# A helical minibinder against a Bacillales DUF4362 domain-containing protein

The starting design was an 88-residue minibinder that laid its first helix across the strands and adjoining loops of a DUF4362 domain-containing protein from Bacillales.

Target sequence (possibly one domain of the protein): MKRILFGIILSFFIIAGCQSNDSATQSNDNAIAEVVNKHDDIQNLEALNTFMKRAKINKDDVVNYIEYGVEGQRGVMTLTSKKNNIHVSSSVDEKFVEKYSCEDIAMETENGADNYVLKQCTGDFKGTRDLSFLTVSK

Starting binder: NLFRAYMKREMRILALKIKQMFNKIEDLLEEGKNEEEVEELRRQLEKVQKDLEELAENADKMSDEELEEEFEKIKKKAEEIEEKIKKQ

A model of the two together, with the target as the first chain:
């Protein structure tokens, strides 16, 4: 579970899925749900759980996972379920970082914490790896 | 624990920033400008990335104070390299 996140490399498409929030958000099917981890205050976590359930039954879906560094760095992961795979695109401060594909996404509970893990990911890095991206303490 | 979750997130954000810096370095190398200086920045950044990966690997064996101190050293080096990349 350590450093899986740090072994991820580079070379990507840039997909900017960010939308302004001034309209009736969530009132149309084109709105991408946003899960926001603001310094361990996680907003809208149910949208990630819904995405995972839909992905497991091979439904097309998209969710944005947003997290912030201490200096206000805004990390965005866009997770797209399509054709039995989870496609991930990452940026920080609206600049592309990387893209990769995974076979699955799961929540794994250990030691009183829920770990959200992308499973069997491949990209420009060597081999296949699991990538943990969110830990929620109970 | 909350401190460890915070540190994991900080290390993830820095790792992503380092990948962005590598992307910029590759662009500079393709342009062919200041090649020797840019190659040196790449080598320095490779060391920073390796140091961060090793820190993440060893985090469970370290006290909270040790982890934070080592992370701040790595972060500062990355920031210095980023400033030099921006001046290219």
């Amino acid at each position: 579970m350590k450093r899986i996140l740090f072994g991820i490399i580079l070379s990507f498409f840039i997909i900017a899925g960010c939308q302004s929030n001034d309209s009736a958000t969530q009132s149309n099917d084109n709105a991408i749900a946003e899960v926001v981890n603001k310094h361990d205050d996680i907003q809208n976590l149910e949208a990630l759980n819904t995405f995972m359930k839909r992905a497991k039954i091979n439904k097309d879906d998209v969710v944005n996972y947003i997290e912030y560094g201490v200096e206000g760095q805004r990390g965005v992961m866009t997770l797209t379920s399509k054709k039995n795979n989870i496609h991930v695109s990452s940026s920080v401060d609206e600049k592309f970082v990387e893209k990769y594909s995974c076979e699955d996404i799961a929540m794994e509970t250990e030691n009183g914490a829920d770990n959200y893990v992308l499973k069997q990911c491949t990209g420009d890095f060597k081999g296949t790896r699991d990538l943990s991206f969110l830990t929620v303490s109970k | 624990n909350l401190f460890r979750a915070y540190m994991k997130r900080e290390m993830r954000i820095l790792a992503l920033k380092i990948k962005q810096m590598f992307n910029k370095i590759e662009d500079l190398l393709e342009e062919g400008k200041n090649e020797e200086e840019v190659e040196e920045l790449r080598r320095q950044l490779e060391k920073v990335q390796k140091d961060l990966e090793e820190l993440a690997e060893n985090a469970d064996k370290m006290s909270d104070e040790e982890l934070e101190e080592e992370f701040e050293k790595i972060k500062k080096k990355a920031e210095e390299i980023e400033e030099k990349i921006k001046k290219q």

On the binder's first helix, Arg9, Arg12 and Lys19 formed salt bridges with target Asp40, Glu67 and Glu98, respectively, while Leu16 rested against target Val92 and Val97. From the third helix, binder Lys75 paired with target Glu71.

All structures and binding outcomes here came from computation, not experiment. A script made each mutant from the incumbent, the best design up to that point. Residues belong to the binder unless marked as the target's.

## 1. p.Lys19Tyr + p.Gln20Tyr

Lys19 paired with target Glu98, and Gln20 hydrogen-bonded to the backbone of target Val92 and Lys95. The mutant scored far below the starting design. It had no reliable bound position, perhaps because a charge pair was removed or the rings crowded the interface.

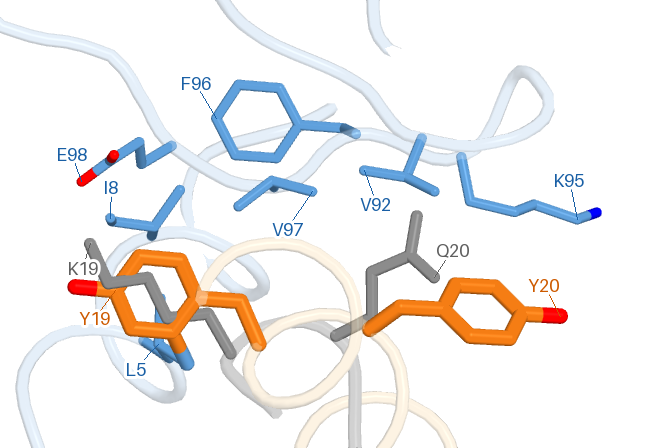
The p.Lys19Tyr + p.Gln20Tyr mutations, with old side chains in gray, new ones in orange, and target residues including Val92, Val97 and Glu98 in blue. The close-ups each come from a single predicted structure, whose polar contacts are dashed; the text counts only contacts that most of the models share.

## 2. p.Tyr6Met + p.Arg12Val

Tyr6 grazed target Asp40 and Val70, while Arg12 bridged to target Glu67 and hydrogen-bonded to the backbone of target Phe133. Predicted binding was greatly reduced, and the binder could not be placed with confidence. Valine cannot supply arginine's polar contacts, a plausible cause, although neither mutation was isolated.

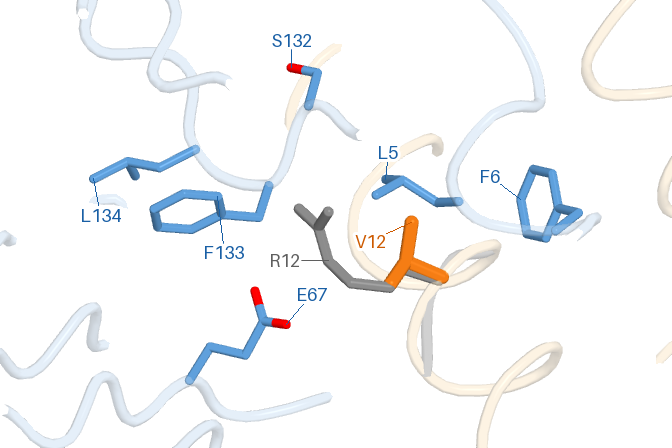
The p.Arg12Val mutation laid onto the earlier pose, near target Glu67 and Phe133.

## 3. p.Met11Tyr + p.Arg12His

Met11 had no persistent target contact, whereas Arg12 engaged target Glu67 and Phe133. The result was a large predicted loss, with no dependable pose. Histidine is shorter than arginine and mostly neutral, so it probably could not maintain the salt bridge; Tyr11 may also have contributed.

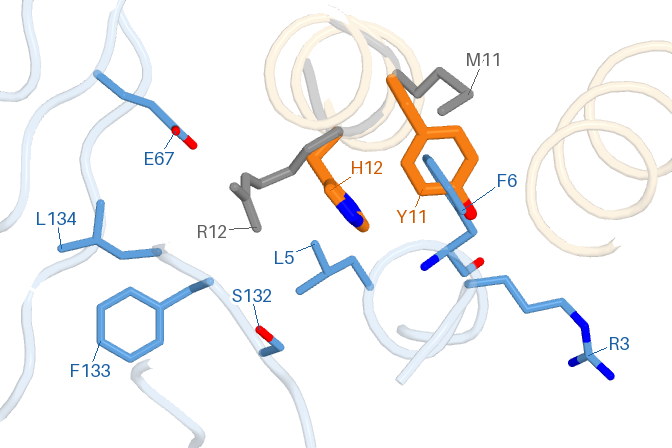
The p.Met11Tyr + p.Arg12His mutations overlaid on the earlier pose, with target Glu67, Ser132 and Phe133.

## 4. p.Arg9Tyr

Besides pairing with target Asp40, Arg9 lay against target His39 and Glu67 and hydrogen-bonded to the backbone of target Tyr68. The modelled interaction got much weaker. This mutation alone left the docking uncertain, suggesting that the acidic patch suits a flexible cation better than a neutral ring.

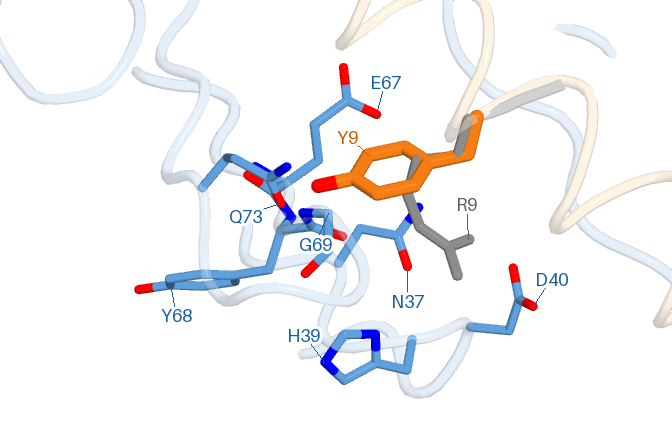
The p.Arg9Tyr mutation on the earlier pose, among target His39, Asp40, Glu67 and Tyr68.

## 5. p.Ala5Gln

Ala5, early in the first helix, only brushed target Asp40. Predicted binding improved, and the mutant became the incumbent. The binder shifted, and Gln5 hydrogen-bonded to target Ser137. The longer amide side chain probably helped by reaching a polar partner unavailable to alanine.

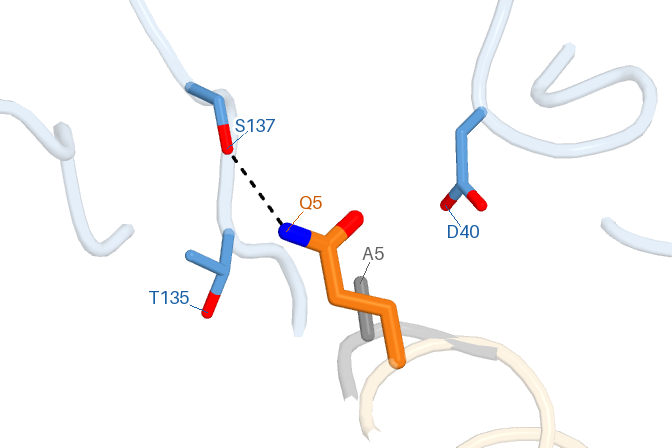
The p.Ala5Gln mutation with target Asp40, Thr135 and Ser137.

## 6. p.Gln20Asn + p.Glu53Tyr

Gln20 bonded to the backbone of target Val92 and Lys95, while Glu53, in the second helix, had no regular target partner. The mutant scored well below the incumbent and lacked a credible pose. Asparagine may have been too short for those bonds, though an effect of Tyr53 could not be excluded.

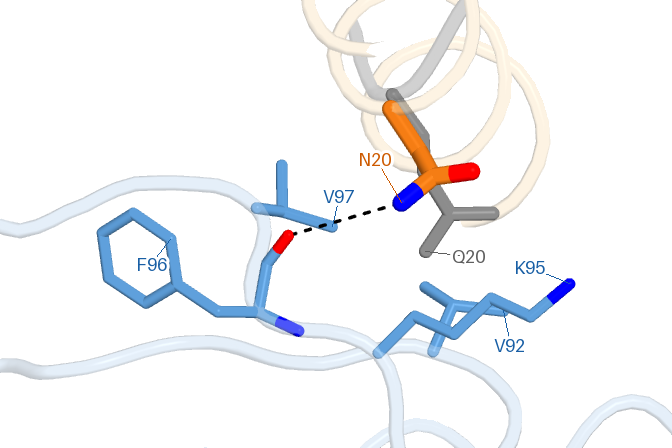
The p.Gln20Asn mutation beside target Val92, Lys95 and Val97.

## 7. p.Tyr6Lys + p.Lys19Val

In the incumbent, Tyr6 rested on target Val70, and Lys19 met target Val97 and Glu98. The pair was predicted to destabilize the complex severely, and no clear binding mode emerged. Placing a charge beside a nonpolar residue or removing the salt bridge could each have been costly.

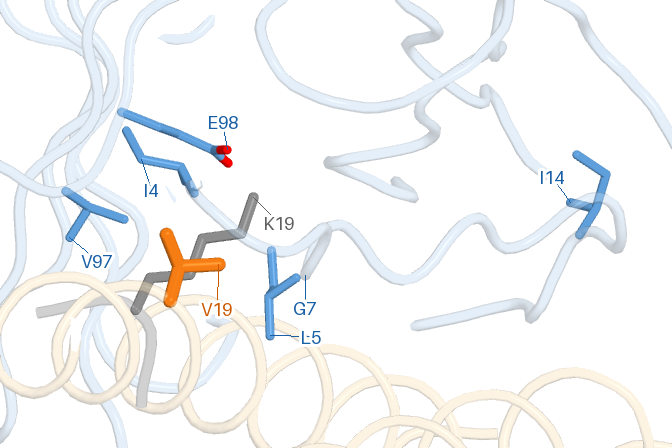
The p.Lys19Val mutation near target Val97 and Glu98.

## 8. p.Met11Val + p.Arg12Trp

Met11 made no lasting target contact, and Arg12 still paired with target Glu67. Predicted binding fell sharply, leaving the pose unresolved. Like valine and histidine, tryptophan lacks a dependable positive charge, a likely common cause, although each came with another mutation.

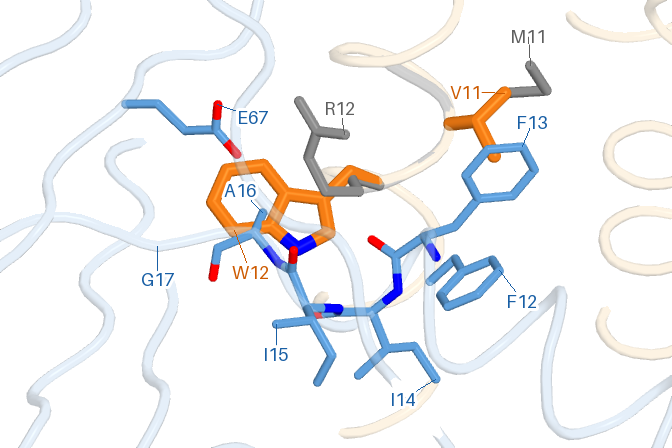
The p.Met11Val + p.Arg12Trp mutations superimposed on the earlier pose, with target Phe12, Phe13 and Glu67.

## 9. p.Leu14Phe

Leu14 sat in the first helix without consistently touching the target. Its replacement brought a large predicted loss. Phe14 did not engage the target either, but the binder moved: Lys75 lost its salt bridge to target Glu71, and the like-charged Glu79 also left that residue's vicinity. The larger ring may have acted indirectly by disturbing how the helices fitted together.

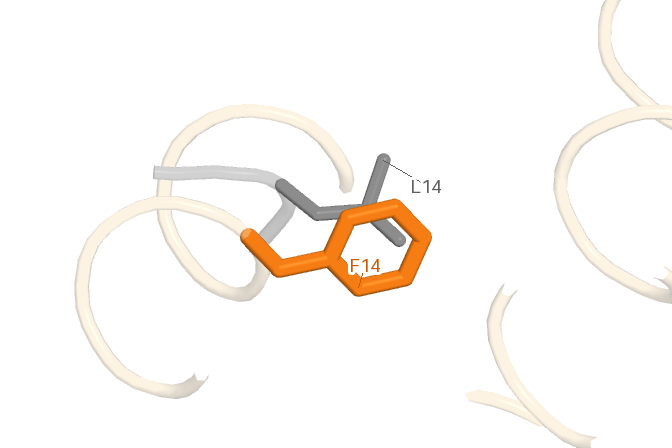
The p.Leu14Phe mutation, with no target residue close enough to draw.

## 10. p.Lys19Ser + p.Leu52Val

Lys19 lay along target Val97 and paired with target Glu98; Leu52, in the second helix, had no stable target contact. The modelled interaction became far weaker, with no trustworthy placement. Serine offers neither lysine's reach nor its charge, which may explain the loss, though Val52 could have affected the fold.

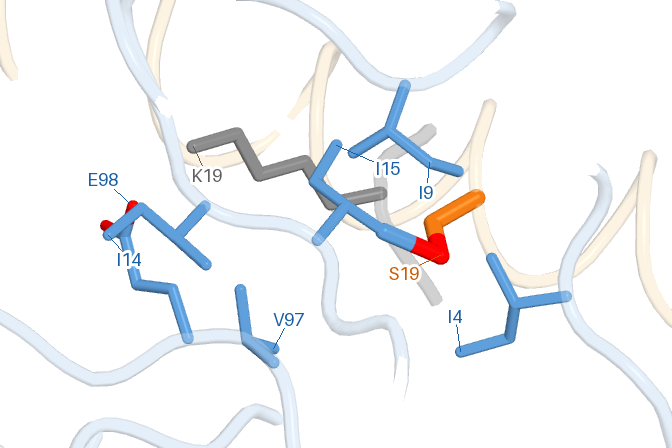
The p.Lys19Ser mutation with target Val97 and Glu98.

## 11. p.Gln20Leu + p.Asp27Glu

Gln20 touched target Val97 and bonded to the nearby target backbone, while Asp27, farther along the helix, had no settled target partner. This mutant scored above the incumbent, and both mutations were carried forward. In a shifted pose, Leu20 nestled against target Val92, Lys95 and Val97, while Glu27 remained unengaged. Nonpolar packing probably outweighed the lost hydrogen bonds, but the mutations were not tested separately.

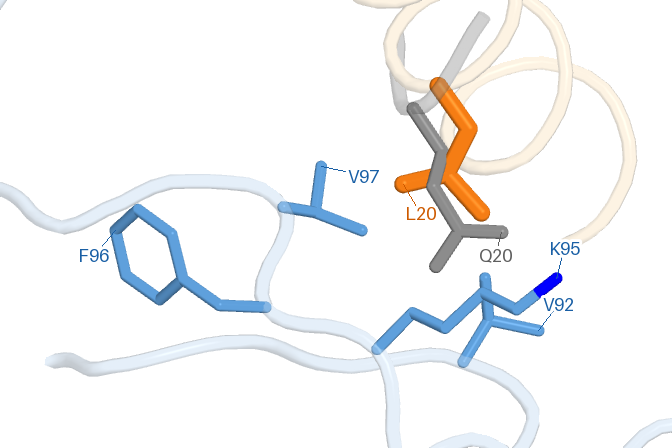
The p.Gln20Leu mutation among target Val92, Lys95, Phe96 and Val97.

## 12. p.Asp51Ser

Asp51, in the second helix, made no sustained contact with the target. Predicted binding was essentially unchanged, and the incumbent stayed. Ser51 also lay outside the interface, which probably explains the indifference.

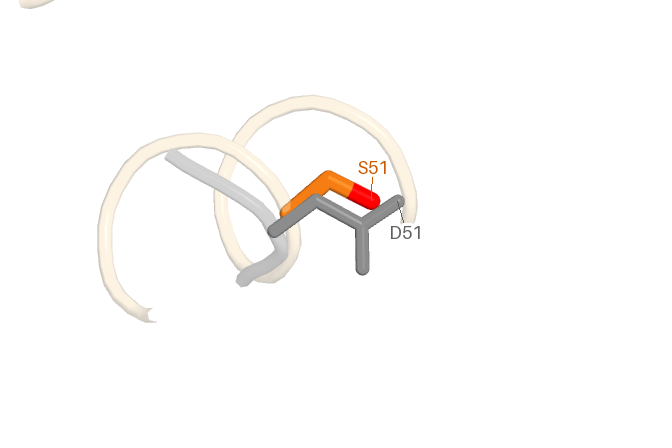
The p.Asp51Ser mutation, with no target residue near enough to show.

## 13. p.Leu2Trp + p.Lys19Ile

Leu2 leaned on target Asp40, and Lys19 contacted target Val97 and Glu98. The mutant scored far below the incumbent. The binder shifted, Trp2 only skimmed target Asp40, and Ile19 kept contact with target Val97 but lost target Glu98. Every Lys19 replacement removed the charge and accompanied a large predicted loss, implicating the salt bridge, although none was made alone.

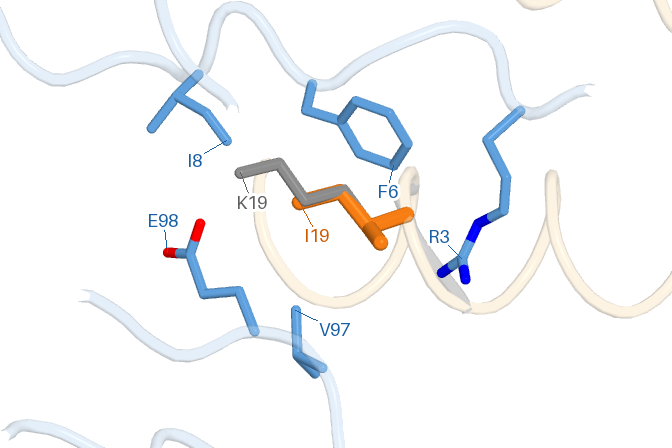
The p.Lys19Ile mutation near target Val97 and Glu98, with the old binder laid onto the new pose.

## 14. p.Leu16Phe + p.Leu20Gly

Both leucines covered target Val92 and Val97, and Leu20 also reached target Lys95. These mutations were predicted to destabilize the complex greatly, and no convincing pose remained. Glycine removes side-chain packing and tends to weaken helices, while phenylalanine may have been too bulky; either could account for the result.

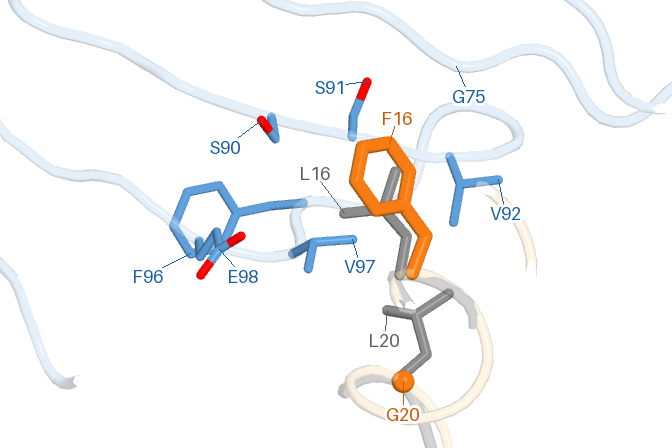
The p.Leu16Phe + p.Leu20Gly mutations on the earlier pose, with target Ser90, Val92 and Val97.

## 15. p.Tyr6Met + p.Lys17Gln

Tyr6 lay against target Val70, and Lys17 made only glancing contact with target Gln73. The modelled interaction got stronger, so both mutations were kept. Met6 still sat on target Val70, and Gln17 lightly touched target Gln73 and Val92. These small differences did not explain the gain. Met6's presence here suggests that p.Arg12Val drove the loss in mutant 2, although the backgrounds differed.

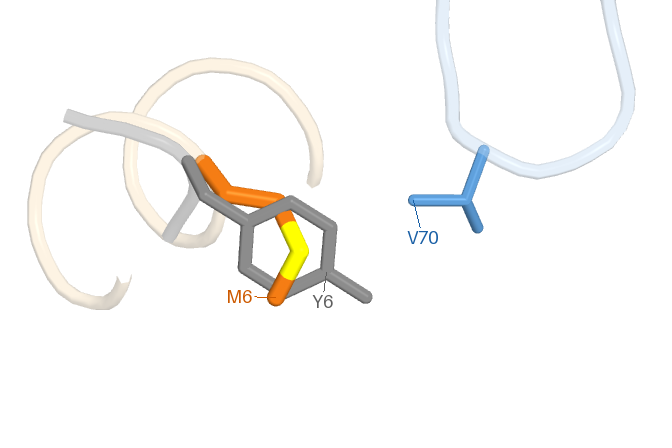
The p.Tyr6Met mutation beside target Val70.

## 16. p.Asp51Ser

In the new incumbent, Asp51 still had no regular target contact. The mutant scored about level with it and was not adopted. Ser51 gained no target partner, again suggesting that this position mattered little to the interface.

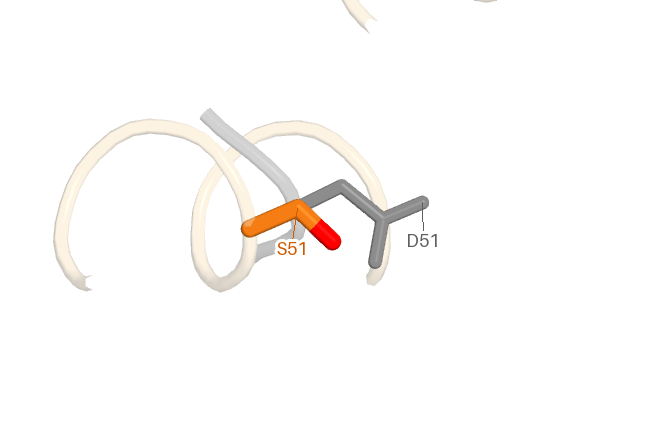
The p.Asp51Ser mutation, with no target residue within drawing range.

## The resulting design

Mutant 15 was the best overall, carrying p.Ala5Gln + p.Tyr6Met + p.Lys17Gln + p.Gln20Leu + p.Asp27Glu. It scored far above the starting design, and its interface was predicted with confidence.

Final binder: NLFRQMMKREMRILALQIKLMFNKIEELLEEGKNEEEVEELRRQLEKVQKDLEELAENADKMSDEELEEEFEKIKKKAEEIEEKIKKQ

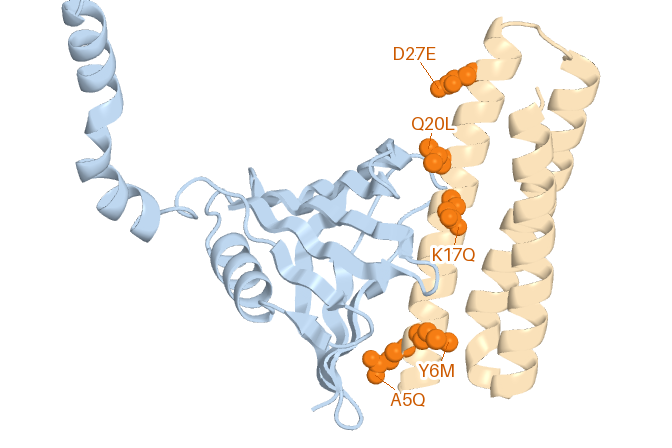
The final complex, with the target in pale blue, the binder in pale orange, and side chains that differ from the start as orange spheres.

## What the target wants from a binder

The predictions favored a helix presenting long, positive side chains to the target's acids: Arg9 to target Asp40, Arg12 to target Glu67 and Lys19 to target Glu98. The evidence was cleanest for Arg9, the only one replaced alone.

They also favored medium-sized aliphatic residues, Leu16 and Leu20, over target Val92 and Val97, although that evidence came from paired mutations. At position 5 they preferred a polar side chain long enough to reach target Ser137. Target Val70 accepted methionine or tyrosine at position 6. Glu10, against target Gly69 and Val70, and Ile13, against target Tyr68 and Gln73, filled the middle of the interface but were never varied.

The predictions argued against removing the positive charges at positions 9, 12 and 19. With less certainty, they disfavored lysine at 6, phenylalanine at 16, and tyrosine, asparagine or glycine at 20. Positions outside the interface were not automatically safe: serine at 51 was tolerated, but phenylalanine at 14 alone caused a large predicted loss.